# Editing a minibinder against a bacterial endonuclease

Our target was a bacterial endonuclease, or possibly one domain of it: MSYYVYITSCTNHTLFYTGVTNNLIRRIFEHKNKITAGYTAKYNLDKLLYFEECEDPKSAIEREKQIKKYSQKKKIALIAKKNPGMDDLFDQILNW

And our starting point was this 63-residue minibinder: ERRIRIKEIKLYAKGNHWYFEASAYVKDDDGDDEEYEYSFEADDKEVLIELASIVLEYLLSEQ

Predicted structure:
């Protein structure tokens, strides 16, 4: 079972949402289809900009804990290391 | 010091498959809330309960 720490954003990259899941495709699909009402649906935080795979849930939670100490500028820098174009990565993970 | 406020905790089943979802607000460097989220699933209820307990231990220890 794989665990993921991920970051989503709106089209203009001004708001970010960080999460941990063991099913990345399902979770991003839920965000994109606005299955859960709330903040992410209101602001369209459904563009997958970043993800990391972790071996176990404690490692994923520790990584998310590290990322939540980051400023917004530092989160953007983290994303840019692997996704400098700020592309929505969802189609990429669908071809896994 | 940062402060976590729990927004939502859900544990539910659809058929023989189990889901745990939790979200919380965390203050960023500008003092604005950011929403952090945990979403796990498993066929085995006891596996899911273990995942949920790991998340809850973290969230409640930050209160």
């Amino acid at each position: 079972m794989s665990y993921y720490v991920y970051i989503t954003s709106c089209t203009n990259h001004t708001l970010f949402y960080t999460g941990v899941t063991n099913n990345l495709i399902r979770r991003i699909f839920e965000h994109k289809n606005k299955i859960t009402a709330g903040y992410t649906a209101k602001y369209n935080l459904d563009k997958l900009l970043y993800f990391e795979e972790c071996e176990d849930p404690k490692s994923a939670i520790e990584r998310e804990k590290q990322i939540k100490k980051y400023s917004q500028k530092k989160k953007i820098a983290l994303i840019a290391k692997k996704n400098p174009g700020m592309d929505d990565l969802f189609d990429q993970i669908l071809n896994w | 010091e940062r402060r976590i406020r729990i927004k939502e905790i859900k544990l539910y089943a659809k058929g023989n498959h189990w889901y745990f979802e939790a979200s919380a607000y965390v203050k960023d460097d500008d003092g604005d809330d950011e929403e952090y989220e945990y979403s796990f699933e498993a066929d085995d209820k006891e596996v899911l309960i273990e995942l949920a307990s790991i998340v809850l231990e973290y969230l409640l220890s930050e209160q």

Let's begin with the site, keeping one thing in mind. Every structure here was computed, and every effect on binding was predicted from those structures rather than measured.

The binder laid its third strand alongside the target strand running from F16 to T21, joining the two through backbone hydrogen bonds. Around this seam, the target offered R26 and R27 on one helix, a patch formed by Y3, V20, T21 and N22, and a helical stretch from P57 to K68. The binder's own helix leaned against that stretch through L51, I54 and Y58.

Each candidate carried one edit to the best design so far, which I'll call the baseline.

## E37S

We start in the middle of the pairing strand, with glutamate changed to serine. Binder E37 had hydrogen-bonded to target Y6, rested against Y17, formed a salt bridge with R27 and paired its backbone with T18 and V20. When introduced into this binder, E37S improved predicted binding, and the candidate became the baseline.

Serine hydrogen-bonded to target Y17 and R27 and kept the V20 pairing. Elsewhere, binder Y38 gained contact with target I61, while binder R2 let go of K68 and K69. Perhaps a smaller residue fitted the seam well enough to outweigh the lost salt bridge.

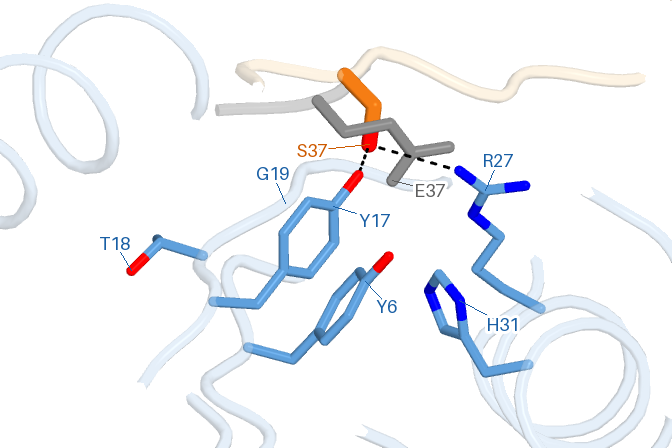
E37S, with the old side chain in gray, the new one in orange, and target residues including Y6, Y17 and R27 in blue. Here and below, any dashes link polar atoms that lie close in one sampled model; the text follows the consensus of the predictions, so the two can differ.

## I54L

On the binder's helix, I54 lay against target P57 and K58, and this edit swapped it for leucine. As a result of I54L, predicted affinity held about level, and the baseline stayed.

Leucine touched only P57. The two side chains are equally large and similarly hydrophobic, which may have been enough here.

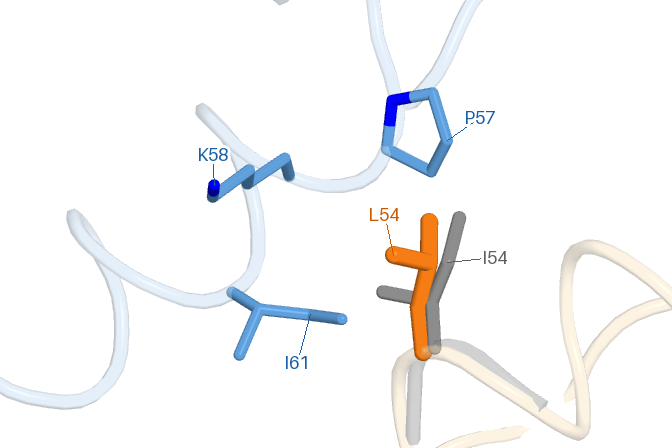
I54L beside target P57, K58 and I61.

## Y19F

Next, binder Y19, on the second strand, lost its hydroxyl. It had only grazed target R26. Y19F appeared to have no real effect on modelled binding, and was not kept.

Phenylalanine brushed R26 just as lightly, suggesting that the hydroxyl had contributed little.

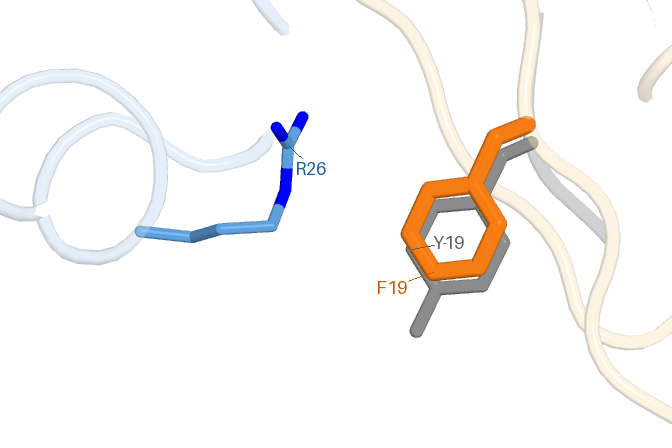
Y19F near target R26.

## F40S

Back on the pairing strand, binder F40 nestled against target Y3, V20, T21 and N22. Suppose it became serine. With F40S, the complex was predicted to be far less stable, and the edit was dropped.

This candidate could not be placed reliably on the target, so I have no new contacts to describe. A small polar group presumably could not cover the patch that the ring had buried.

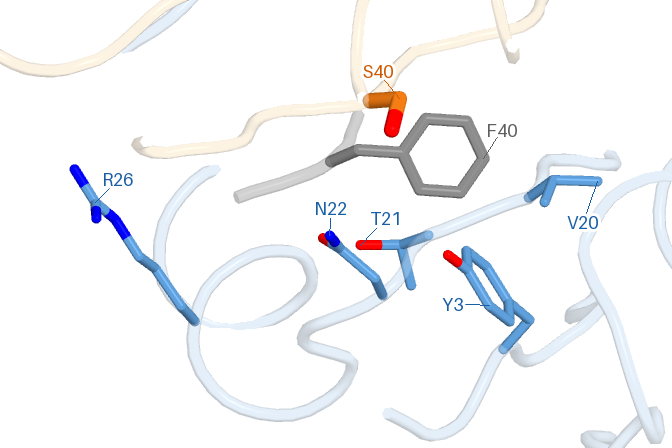
F40S with target Y3, V20, T21 and N22.

## S37G

Now take the side chain off position 37 altogether. Binder S37 had hydrogen-bonded to target Y17 and R27 and paired with the V20 backbone. Once introduced, S37G improved computed binding, and this candidate took over as the baseline.

Glycine worked through its backbone, bonding to target Y17, keeping V20 and restoring the pairing with T18. Glycine usually favors strands poorly, but here the absence of a side chain may have let the two strands settle together.

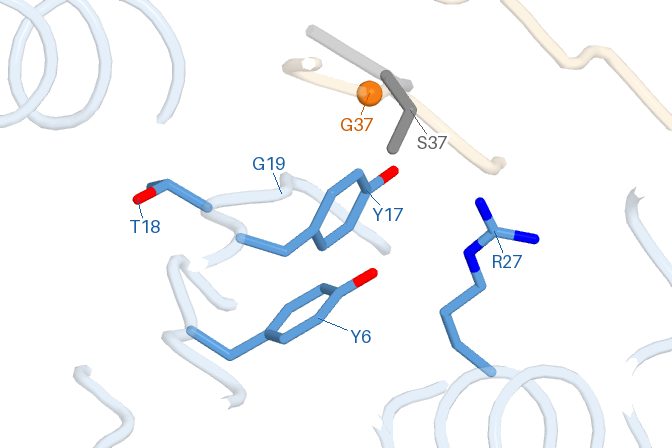
S37G among target Y6, Y17, T18, G19 and R27.

## E35I

Earlier in the same strand, binder E35 lay against target Y17 and Y39 and hydrogen-bonded to the Y39 backbone. Isoleucine took its place. As a result, predicted affinity decreased, and the baseline stood.

Isoleucine still touched both tyrosines, but a hydrocarbon side chain cannot accept a hydrogen bond. Losing that link was the likely cost.

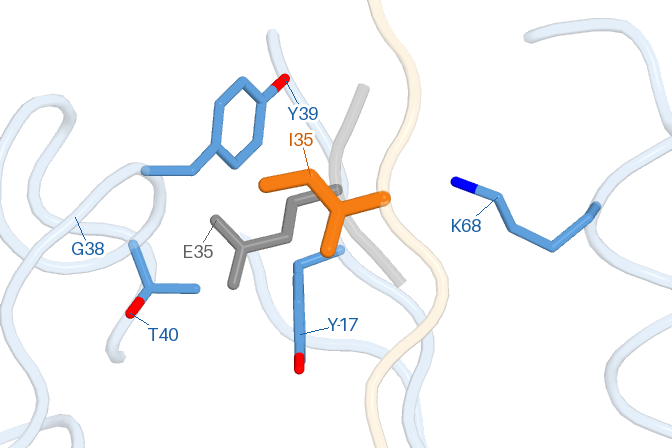
E35I with target Y17, G38, Y39 and T40.

## Y36L

Its neighbor, binder Y36, was changed to leucine. The tyrosine had contacted target T18, E64 and K68, with hydrogen bonds to K75 and the K68 backbone. Y36L appeared to impair binding in the prediction, so tyrosine stayed.

Leucine retained only contact with K68, and binder G37 lost its pairing with target T18. The tyrosine's reach and hydrogen bonds may have helped hold this part of the strand in place.

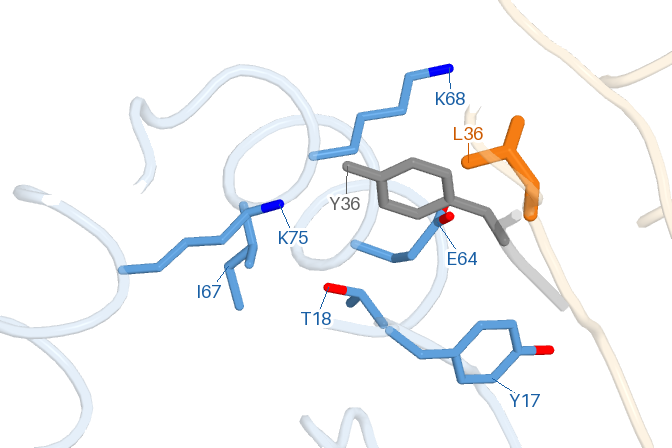
Y36L facing target T18, E64, K68 and K75.

## E35L

This candidate put leucine in place of binder E35, the glutamate that met target Y17 and Y39 and bonded to the latter's backbone. Assuming the binder acquired E35L, the complex was expected to be less stable. The edit was set aside.

Like isoleucine, leucine kept the tyrosine contacts without the hydrogen bond. Moving the branch point had not helped, which again pointed to the missing carboxylate.

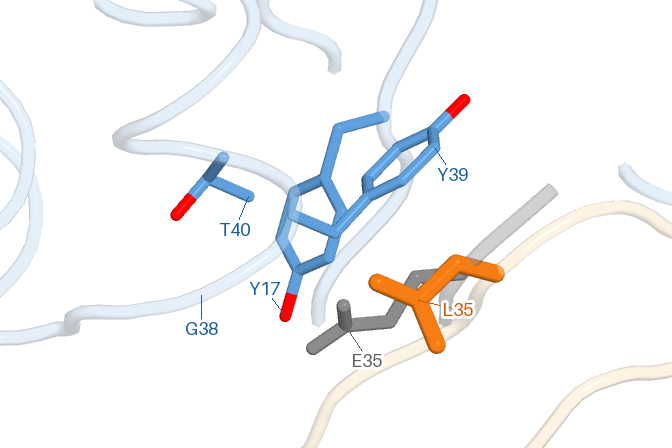
E35L alongside target Y17, G38, Y39 and T40.

## D33M

Near the start of the third strand, binder D33 made only glancing contact with target Y39. When methionine was introduced there, predicted binding weakened, and the baseline was retained.

Methionine found no lasting partner on the target. The contacts don't explain this loss.

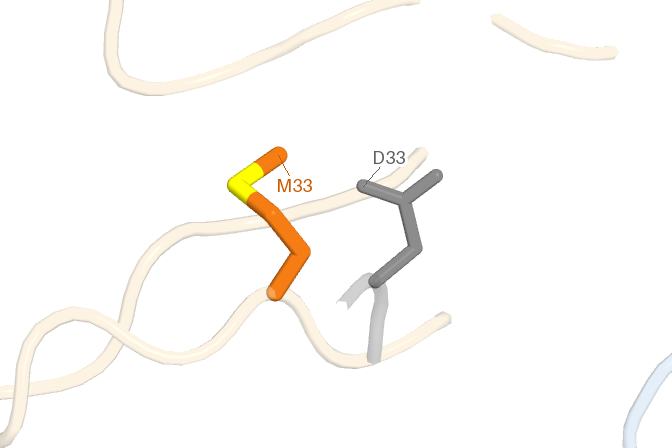
D33M, with no target residue close enough to be drawn.

## E1S

At the binder's amino terminus, E1 sat in a loop with no persistent target contact. After its replacement by serine, computed affinity held roughly steady, and the edit was not carried forward.

Serine did not engage the target either, as we might expect of a position outside the interface.

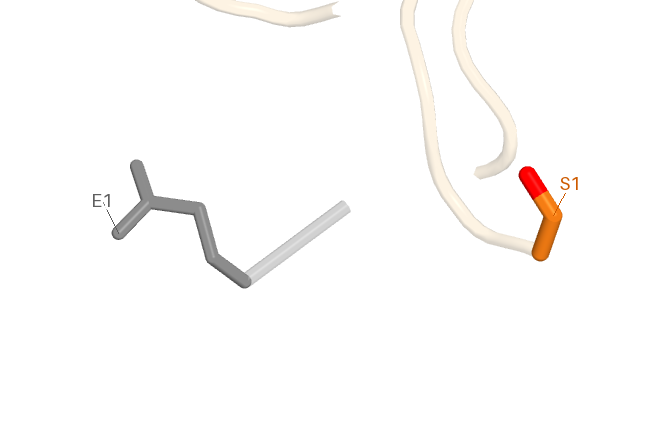
E1S, with the old binder laid onto the new pose and no target residue near enough to draw.

## G37D

Here aspartate replaced binder G37, whose backbone had bonded to target Y17, T18 and V20. G37D appeared to impair modelled binding, so glycine remained.

Aspartate formed a salt bridge with target R27, touched and hydrogen-bonded to Y17, and kept the V20 pairing, but the T18 pairing disappeared. Its neighbors changed partners too. Binder E35 stopped leaning on target Y39 and made a backbone hydrogen bond to K68, while binder Y36 gained K65 but lost T18 and its bond to the K68 backbone. My reading is that making room for a side chain disturbed the seam more than a salt bridge could repay.

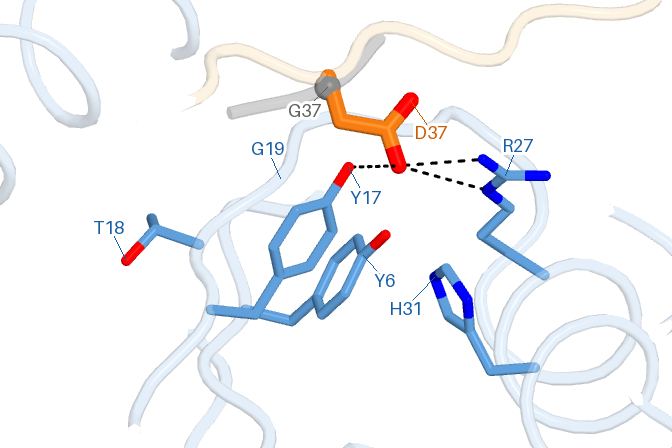
G37D amid target Y6, Y17, T18 and R27.

## K7Y

Over on the first strand, binder K7 skimmed the target loop at A37 and G38. If the binder acquired tyrosine there, the complex was predicted to be less stable, and so the baseline kept its lysine.

The new tyrosine made no consistent target contact, and binder Y36 lost its hydrogen bond to the target's K68 backbone. The effect may have been indirect, though the contacts don't show how.

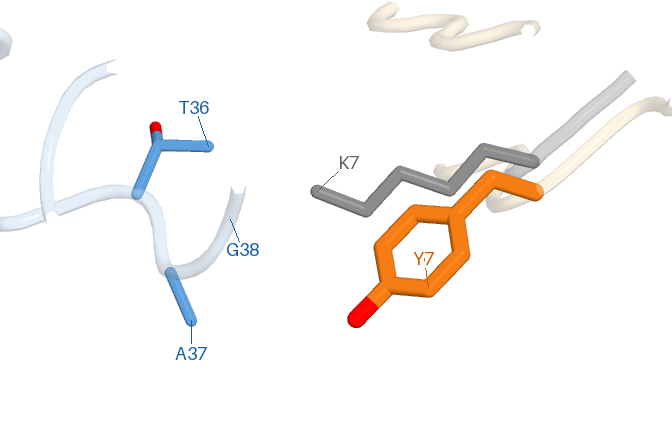
K7Y near target T36, A37 and G38.

## E35D

What about keeping the charge at binder position 35 and shortening the side chain? Recall that glutamate touched target Y17 and Y39 and reached the Y39 backbone. When introduced, E35D impaired predicted binding, and it was discarded.

Aspartate stayed against Y39 and made a backbone hydrogen bond to target K68, but lost Y17 and the bond to Y39. Binder Y36 also lost its bond to target K75, and binder G37 its pairing with T18. Together with isoleucine and leucine, this suggested that the position needed both glutamate's length and its polar tip.

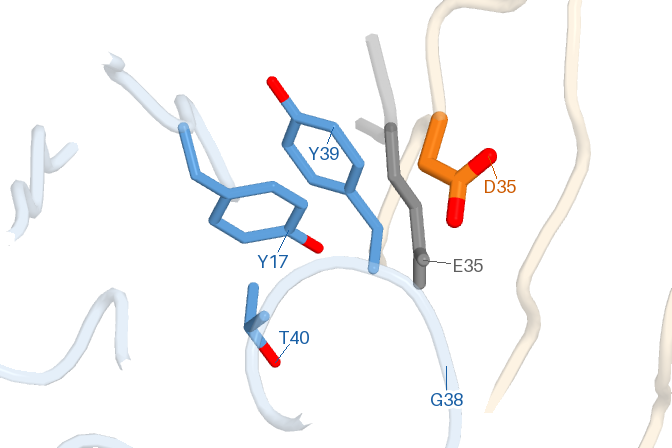
E35D next to target Y17, G38, Y39 and T40.

## F40L

We return to binder F40, on the patch of target Y3, V20, T21 and N22, this time with leucine. Following F40L, predicted affinity was about the same, and phenylalanine stayed in the baseline.

Leucine gave up V20 but covered the rest of the patch. Apparently hydrophobic bulk could do the job without an aromatic ring.

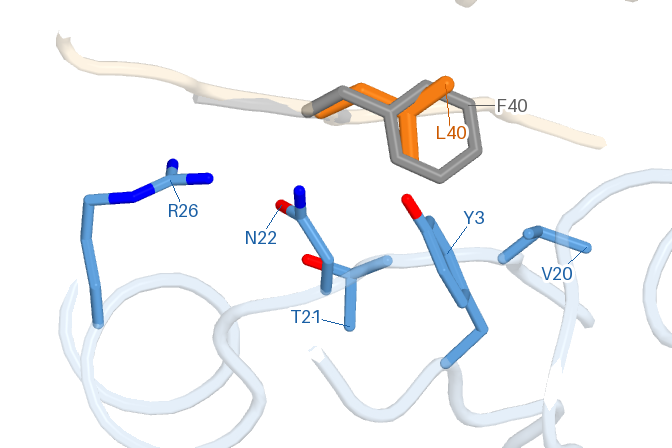
F40L against target Y3, V20, T21 and N22.

## Y38G

Binder Y38 reached from the pairing strand to target V20, I61 and E64, and hydrogen-bonded to E64. This edit reduced it to glycine. In the prediction, Y38G appeared to impair binding severely, and it was not adopted.

Only a faint contact with V20 remained. Binder Y36 lost target T18 and its hydrogen bonds to K68 and K75, although binder D29 picked up target S71. Removing the ring probably left a gap between the target's strand and helix and deprived Y36 of support.

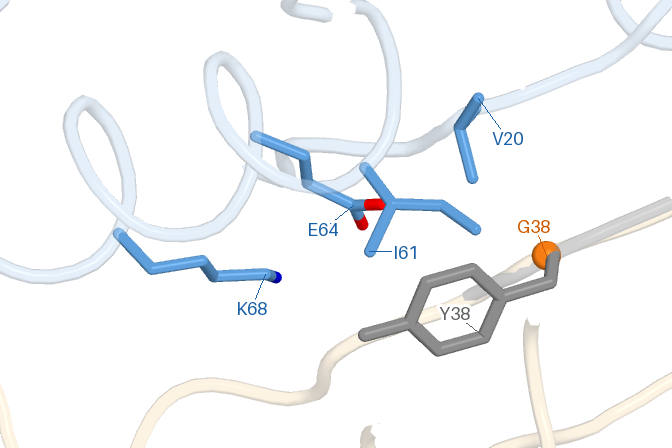
Y38G with target V20, I61, E64 and K68.

## F40N

This time asparagine replaced the ring of binder F40, which had covered target Y3, V20, T21 and N22. Assuming the binder acquired F40N, the complex was expected to be much less stable. The baseline did not change.

Asparagine scarcely reached Y3 and N22. It is close to leucine in size but polar, like serine, so the patch seemed to call for a nonpolar surface.

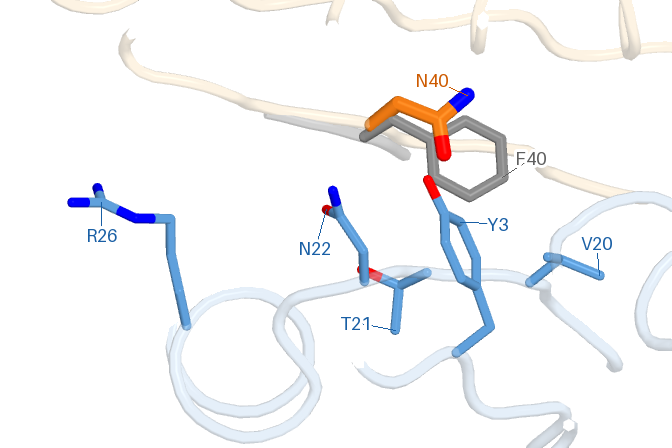
F40N beside target Y3, V20, T21 and N22.

## Y36R

Arginine was placed at binder position 36, where tyrosine had lain against target T18, E64 and K68 and bonded to K75 and the K68 backbone. When introduced into the binder, Y36R weakened computed binding, and it was left out.

Arginine kept contact with T18, E64 and K68 and added a salt bridge to E64, while binder D29 gained contact with target K69. Like leucine, however, arginine lacked the tyrosine's hydrogen bonds. That shared loss was a plausible cause, and a positive charge near the target's lysines may have added to it.

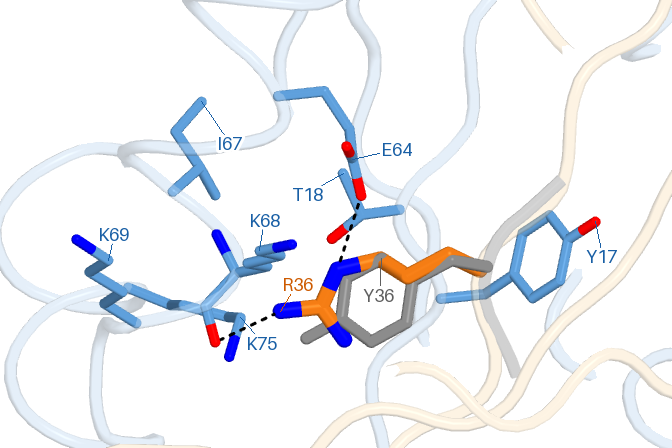
Y36R among target T18, E64, K68, K69 and K75.

## The final design and what the target wants

The best design overall was the S37G candidate: ERRIRIKEIKLYAKGNHWYFEASAYVKDDDGDDEEYGYSFEADDKEVLIELASIVLEYLLSEQ

It differed from the start only by E37G, reached by way of serine. Its interface was modelled with confidence, and its predicted binding was far better than that of the starting design.

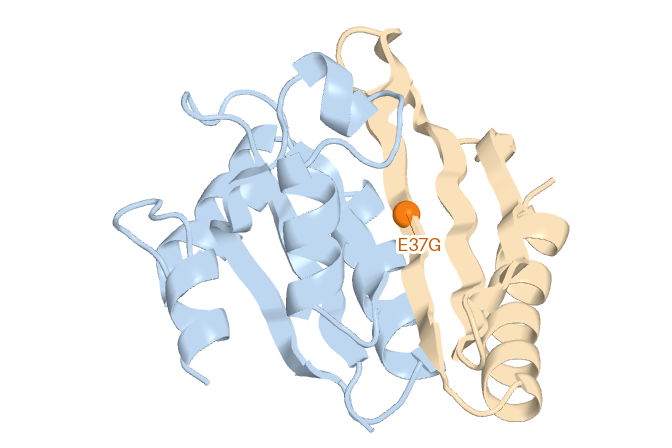
The whole final complex, with the target in pale blue, the binder in pale orange and the changed position, E37G, marked by orange spheres.

So what should you take away? The predictions favored a binder strand, roughly positions 35 to 41, paired closely with the target's strand. Glycine did best at 37, where acidic side chains fared worse despite their salt bridges to target R27. Position 35 favored glutamate, long enough to touch target Y17 and bond to the Y39 backbone. Tyrosines at 36 and 38 supplied both bulk and hydrogen bonds toward the target's helices, and position 40 needed a sizeable hydrophobic residue, either phenylalanine or leucine.

On the binder's helix, position 54 accepted isoleucine or leucine. Binder E34, S39, E41, L51 and Y58 also made contacts, but their preferences went untested.

The predictions argued against polar residues at 40 and against stripping the side chain from 38, above all. They also disfavored shortening E35 or making it hydrophobic, trading away the hydrogen bonds of Y36, and assuming that peripheral residues such as binder K7 and D33 were free to change.